Scientist: The target is the outer membrane lipoprotein Blc, from Bacteroidota: MERETTRNLIGSALLAVGGYLLFKSGNALPKKLAVIKPFDKEKFLGKWYEIARLDHPFEKNLTNVTATYSKKSNGKIEVVNRGYNEFEFNWKEADGKAKFKDDENRGALKVSFFGPFYAGYNVIEVDEDYNHMLVAGDNLDYLWILSRKTDIPGKVKDNFLSKAKKLGYKTSRLIWVEHNQD

The starting design is this minibinder: MEEVIEALKEILNYKKKEYGDKFNEPKIEVSENSIDIIFRNRLPEGDIVILIHVKFSKDGDFSVMVAMFRER

This is the structural model for those sequences.
């Protein structure tokens, strides 16, 4: 039963991917990212509210989104992401781990929420006190604005939006996250 | 392609190790330039969901992102 189910699942995934390969659409632009250096790992830790995101399936329909970073005893970073799905009336919670891509003095990390599968987490802007942060993923589809509070000062927001636009992000597509369950 | 197969193998190993018995059928959602493969295990303390997101680019490249999360 499980072996039969396993073959069927793999076959279905291969057919779906194979059927999709004939189509080209969208704007895939190369990007140059300068991450924060020096990066202060200790100031980075703690709870962050998601102020805005470019939407993607892992956060679809989520409000009240937070990310909490804490240091594990082995020196790696524990990640807890939470969000409320207002259409399904439930909370999503993802537990993950983060590590630096090469150097802890650079804001270039990678995060895994399942096994050996990592995604890029690049801190491209942060204010001096680590109260507001602009984070980019591996491509132009992934961008986050994070804050220690559920809001962000207009001046900081405008600076982050300007930087994201210059890097090629479609900031008009940003979802501005509602926070109403505190 | 190999990355999607590897993700599927890891999910099946995780599910077999942690839940052993009932194996839910994946839901497959196709969009203009992406495919989502969604495994859901329904539990009293909240569903466990594993999502494989395959995104296709204009250059024929593709990316795979995988995450597990709980819903309650």
């Amino acid at each position: 039963m499980e072996r039969e189910t396993t073959r069927n699942l793999i076959g279905s995934a291969l057919l779906a991917v194979g059927g999709y390969l004939l189509f080209k659409s969208g704007n895939a632009l190369p990007k140059k990212l300068a991450v924060i250096k020096p990066f202060d790992k200790e100031k980075f830790l703690g709870k962050w509210y998601e102020i805005a995101r470019l939407d993607h399936p892992f956060e679809k329909n989520l409000t009240n989104v937070t990310a909490t970073y804490s240091k594990k005893s082995n020196g790696k970073i524990e990640v807890v992401n939470r969000g409320y799905n207002e259409f399904e009336f439930n909370w999503k919670e993802a537990d993950g781990k983060a590590k630096f891509k090469d150097d802890e003095n650079r804001g270039a990390l990678k995060v895994s929420f399942f096994g050996p599968f990592y995604a890029g987490y690049n801190v491209i802007e942060v204010d001096e006190d680590y109260n507001h942060m602009l984070v980019a993923g591996d491509n132009l589809d992934y961008l986050w604005i994070l804050s220690r509070k559920t809001d962000i000062p207009g001046k900081v927001k405008d600076n982050f939006l300007s930087k994201a636009k210059k890097l090629g992000y479609k900031t008009s597509r940003l979802i501005w996250v509602e926070h109403n369950q505190d | 392609m190999e990355e999607v197969i590897e993700a599927l193998k890891e999910i099946l190993n995780y599910k077999k190790k942690e839940y052993g018995d009932k194996f839910n059928e994946p839901k497959i959602e196709v969009s203009e330039n992406s495919i989502d493969i969604i495994f859901r295990n329904r539990l009293p303390e909240g569903d466990i969901v594993i999502l494989i997101h395959v995104k296709f680019s204009k250059d024929g490249d593709f990316s795979v992102m995988v995450a597990m999360f709980r819903e309650r």

How does it sit?

Colleague: The binder's helix and sheet lie against the target's N-terminal helix and its loops at Pro57 and Phe58 and from Phe113 to Phe117. The binder's last strand makes backbone hydrogen bonds with the target's Trp91, Glu93 and Phe113. These structures and all the binding effects, however plausible, are computed rather than measured.

Scientist: What if we change the binder's His53 to Ile, Phe69 to Gln and Glu71 to His?

Colleague: That is expected to hurt. Ile53 still meets the target's Pro57 and Phe58, and His71 removes a negative charge near its Glu88. Gln69, though, trades contact with the target's Lys92 and Ala94 for a hydrogen bond to Phe58's backbone. Losing the ring may be costly. The starting design remains the working design.

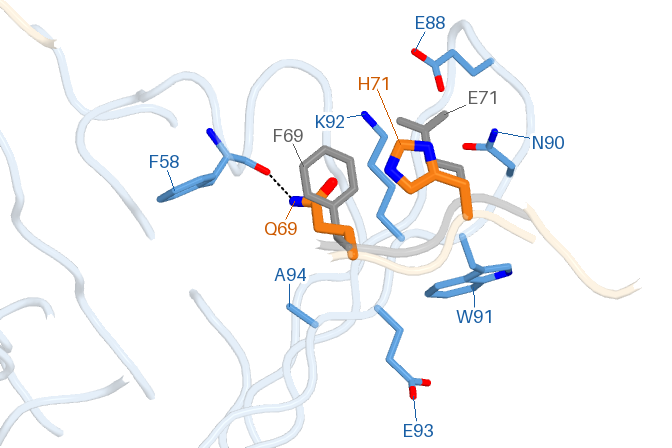
Glu71 to His and Phe69 to Gln near the target's Phe58, Glu88 and Lys92, with old side chains gray, new ones orange and target residues blue. Here and below, any dashes link polar atoms that lie close in one sampled model; the discussion ignores those that don't recur across predictions.

Scientist: And Val30 to Ile with Asp36 to Leu?

Colleague: Little difference is expected, so neither stays. Ile30 touches the target's Tyr20 as valine did. Leu36 gains contact with the target's Pro57 while the binder's Leu51 loses it, perhaps an even exchange.

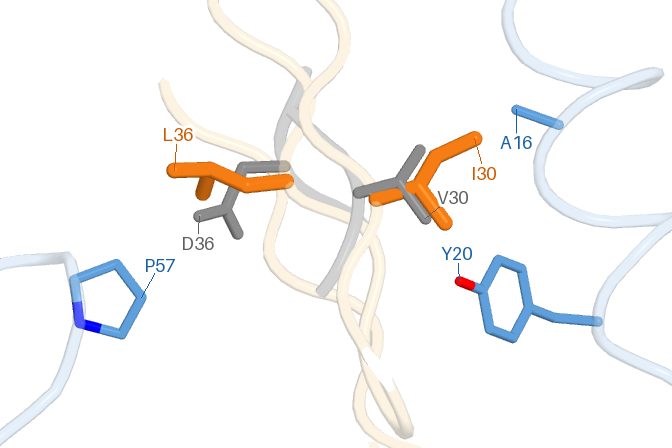
Val30 to Ile and Asp36 to Leu, with the target's Ala16, Tyr20 and Pro57.

Scientist: What about Leu51 to Met and Lys58 to Glu?

Colleague: This mutant is expected to help, and becomes the working design. Flexible Met51 keeps leucine's contacts with the target's Pro57 and Phe58. In a binder loop, Lys58 only grazed the target, whereas Glu58 rests on its Gly26 with a backbone hydrogen bond. Removing a positive charge near the target's Lys24 may let the loop settle, though either change could be responsible.

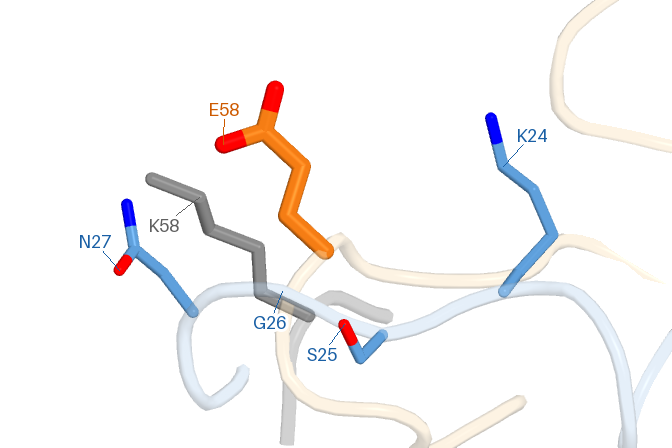
Lys58 to Glu beside the target's Lys24 through Asn27.

Scientist: Tyr14 to Phe and Glu71 to Phe?

Colleague: The pair is expected to hurt, and is dropped. On the binder's helix, Phe14 keeps the contact with the target's Phe114. Phe71 reaches the target's Asn90 and Lys92, where glutamate made little contact. That polar surface may suit a greasy ring poorly, or the tyrosine hydroxyl may matter.

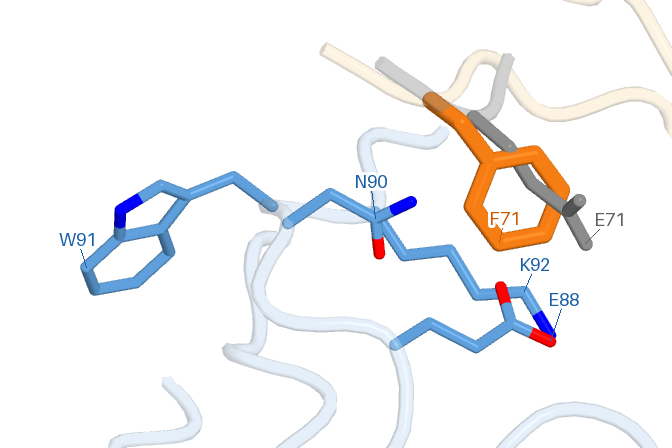
Glu71 to Phe with the target's Glu88, Asn90, Trp91 and Lys92.

Scientist: How about Lys9 to Glu, Lys15 to Val and Val66 to Pro?

Colleague: They are expected to help, and all three enter the working design. Neither lysine had a steady target contact. Now Glu9 forms a salt bridge with the target's Arg7, and Val15 lies against its Phe114. Pro66, like valine, touches the target's Phe114 and Phe117. The pose shifts, bringing the binder's Ile11 onto the target's Phe117 in place of Glu6 and Ala7. Better charge matching and nonpolar cover could both contribute.

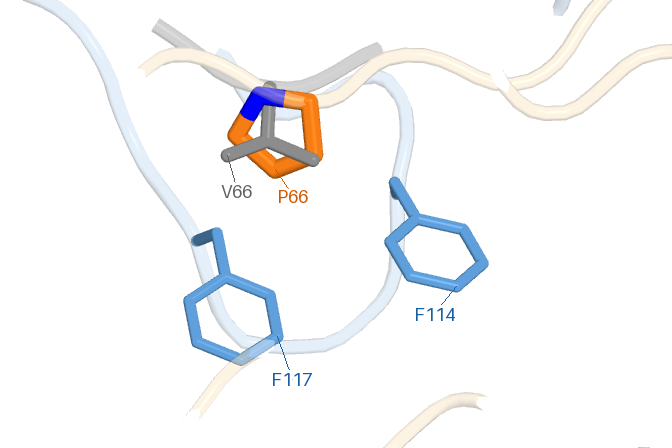
Val66 to Pro beside the target's Phe114 and Phe117.

Scientist: Next, Leu8 to Tyr and Asp59 to Arg?

Colleague: Those are expected to hurt, so the working design stands. Tyr8 extends leucine's contact from the target's Ile10 to its Leu14, but Arg59 gives up the loop's contact with the target's Gly26. Positive charge may be unwelcome there, or tyrosine too bulky.

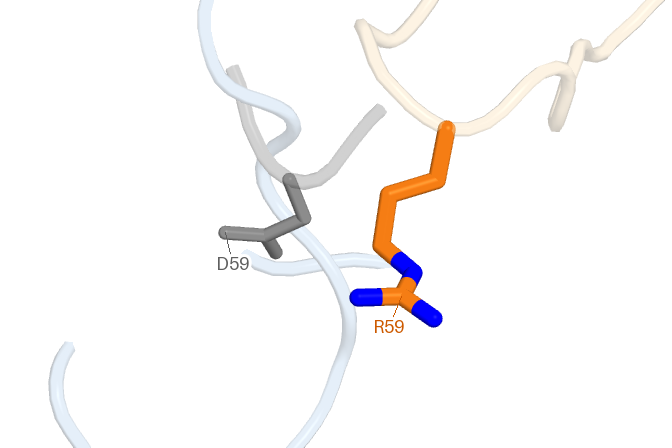
Asp59 to Arg, with the old binder overlaid on the new pose and no target residue near enough to draw.

Scientist: His53 to Gln, Gly60 to Ala and Arg70 to Phe?

Colleague: This set is expected to hurt and is left behind. Gln53 keeps the target's Pro57 and Phe58 and adds a hydrogen bond to its Tyr142. Position 60 loses only a faint contact. Phe70 preserves the backbone bond to the target's Glu93, though it removes a positive charge near that acid. The contacts offer no clear explanation.

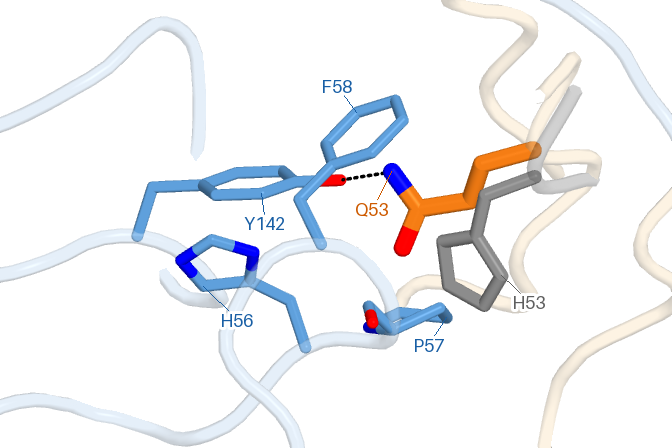
His53 to Gln among the target's His56, Pro57, Phe58 and Tyr142.

Scientist: What of Asn13 to Asp, Ile50 to His and His53 to Phe?

Colleague: They are expected to hurt badly, and are discarded. The binder's placement becomes too uncertain to read new contacts. Asn13 had no steady partner, Ile50 lay against the target's Phe114, and His53 against its Pro57 and Phe58. A polar histidine may disrupt the packing at 50, but that is conjecture.

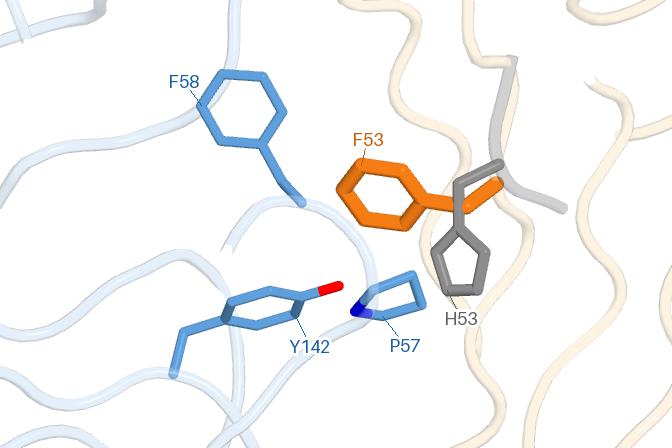
His53 to Phe with the target's Pro57, Phe58 and Tyr142.

Scientist: Met68 to His, Glu71 to Asp and Arg72 to His?

Colleague: Expect these to hurt a great deal, so none stays. Positions 68 and 72 retain their backbone bonds to the target's Phe113 and Trp91, His68 still touches its Phe114, and Asp71 remains near its Glu88. With contacts so similar, the cause is unclear; methionine may fit that aromatic loop better.

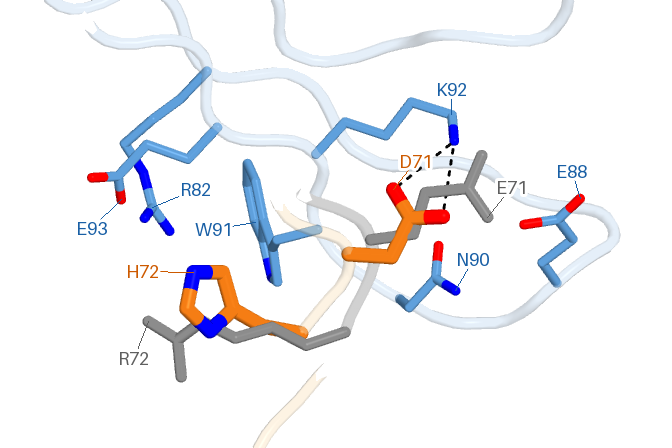
Glu71 to Asp and Arg72 to His near the target's Arg82, Glu88 and Trp91.

Scientist: Glu10 to Val and Phe69 to Trp?

Colleague: The predicted effect is about neutral, and the working design stays. Val10 touches the target's Phe117 as glutamate did. The larger Trp69 keeps the target's Lys92 and Ala94 and also reaches its Phe58, without a net gain.

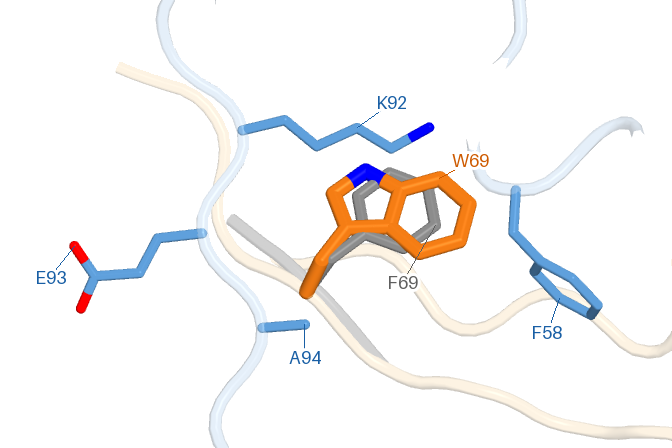
Phe69 to Trp with the target's Phe58, Lys92, Glu93 and Ala94.

Scientist: Leu8 to Trp, Glu58 to Asp and Phe69 to Ile?

Colleague: This mutant is expected to hurt severely, and is set aside. Trp8 adds bulk yet still meets only the target's Ile10. Asp58 touches the target's Gly26 but lacks a salt bridge to its Lys170 that glutamate makes in this comparison. Ile69 loses the target's Ala94. Any of these could contribute.

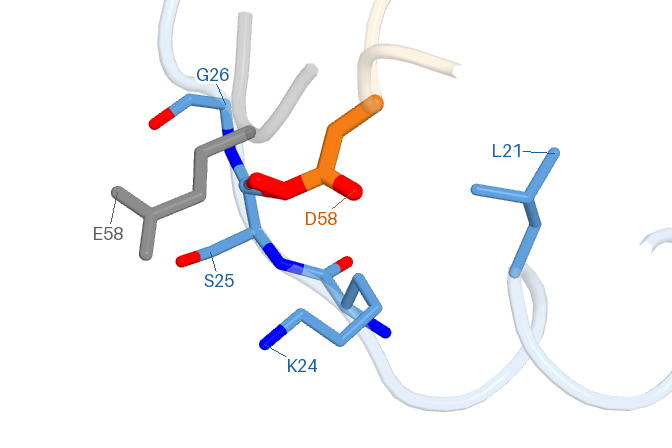
Glu58 to Asp near the target's Leu21, Lys24, Ser25 and Gly26, with the old binder overlaid on the new pose.

Scientist: Suppose Glu10 to Val and Phe69 to Trp come with Phe39 to Ser?

Colleague: Together they are expected to hurt, and are not kept. Val10 and Trp69 make the same contacts as in their neutral pairing, which points to Ser39. Neither residue at 39 has a steady target contact here, so the phenylalanine may be supporting the binder's own core.

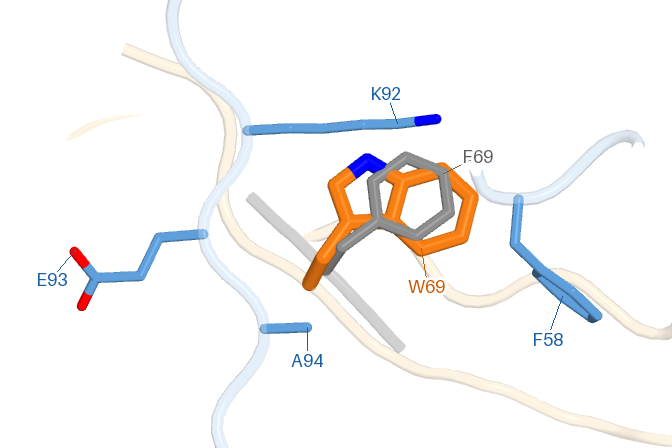
Phe69 to Trp beside the target's Phe58 and Lys92 through Ala94.

Scientist: And Asp36 to Asn, Ala67 to Gln and Phe69 to Trp?

Colleague: That combination is expected to help, and becomes the working design. Asn36 keeps contact with the target's Pro57 while shedding a charge. Gln67 reaches the target's Phe113 as well as Phe58, and Trp69 again adds Phe58. Fuller packing around that ring may be the reason, but no single change can claim it.

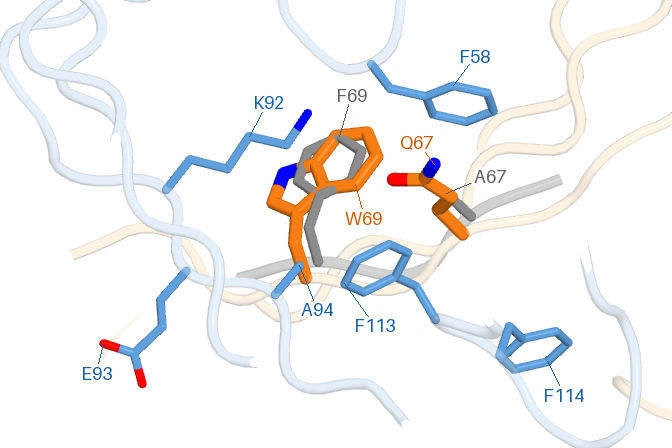
Phe69 to Trp and Ala67 to Gln near the target's Phe58, Lys92, Ala94 and Phe113.

Scientist: Ile5 to Leu, Glu9 to Asn and Gln67 to Ala?

Colleague: No real difference is predicted, so these are passed over. Leu5 keeps the target's Leu14, Asn9 replaces the salt bridge to its Arg7 with a hydrogen bond, and Ala67 loses its Phe113. Neither that bridge nor Gln67 looks essential, though new contacts elsewhere may compensate.

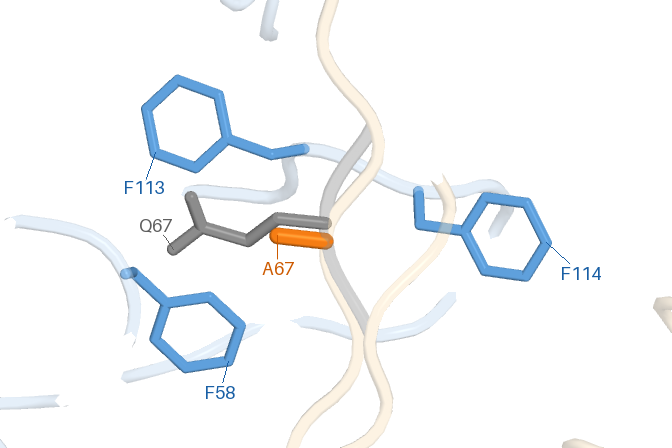
Gln67 to Ala with the target's Phe58, Phe113 and Phe114.

Scientist: Ile11 to Trp, Tyr19 to Phe and Ser57 to Leu?

Colleague: These are expected to hurt considerably, and none is adopted. Trp11 and Phe19 still touch the target's Phe117 and Phe114 respectively, and position 57 remains marginal. However, the binder's Glu10 loses the target's Phe117, and Met65 loses its Tyr118. Tryptophan may crowd that loop.

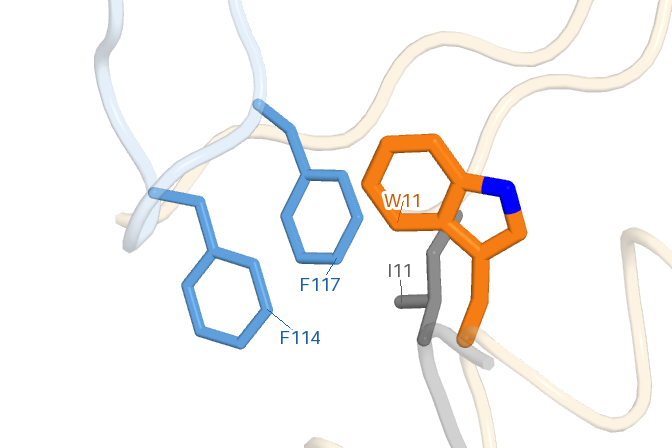
Ile11 to Trp beside the target's Phe114 and Phe117.

Scientist: Val4 to Ile, Glu32 to Trp and Glu58 to Asp?

Colleague: They are expected to leave binding about the same, and are not carried forward. Ile4 makes firmer contact with the target's Leu14, Trp32 loses glutamate's packing and hydrogen bond with its Tyr20, and Asp58 moves from its Gly26 to Ser25. Gains and losses may cancel.

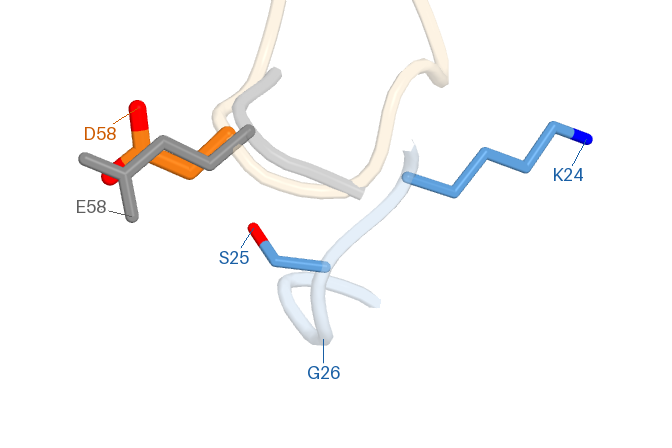
Glu58 to Asp beside the target's Lys24, Ser25 and Gly26.

Scientist: Which design comes out best?

Colleague: The working design, which carries Glu9, Val15, Asn36, Met51, Glu58, Pro66, Gln67 and Trp69. It is predicted to bind far better than the start, with a confidently modelled interface: MEEVIEALEEILNYVKKEYGDKFNEPKIEVSENSINIIFRNRLPEGDIVIMIHVKFSEDGDFSVMPQMWRER

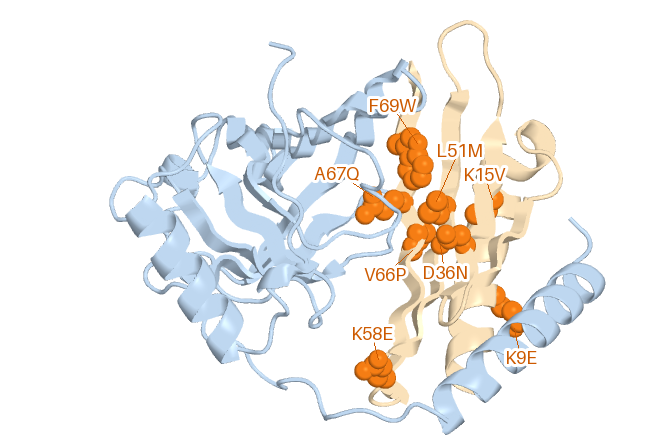
The final complex, with the target pale blue, the binder pale orange and side chains differing from the start as orange spheres.

Scientist: So what does this target want from a binder?

Colleague: The predictions favor nonpolar cover for its aromatic loops. The binder's Ile11, Tyr14, Val15, Tyr19, Ile50, Pro66 and Met68 surround the target's Phe114 and Phe117. Met51, His53, Met65, Gln67 and an aromatic residue at 69 enclose its Phe58, while Ile5, Leu8, Ile35 and Phe56 line its N-terminal helix.

They also favor keeping backbone bonds from binder positions 68, 70 and 72, a hydrogen-bonding partner at 9 for the target's Arg7, Lys55 opposite its Asp141, and an acidic loop at binder positions 58 and 59.

The clearest thing to avoid is serine in place of the binder's Phe39. Large rings at 8 or 11, histidine at 50 or 68, replacing His53 and losing the ring at 69 all accompany poorer predictions, though always alongside other changes, so those warnings are tentative.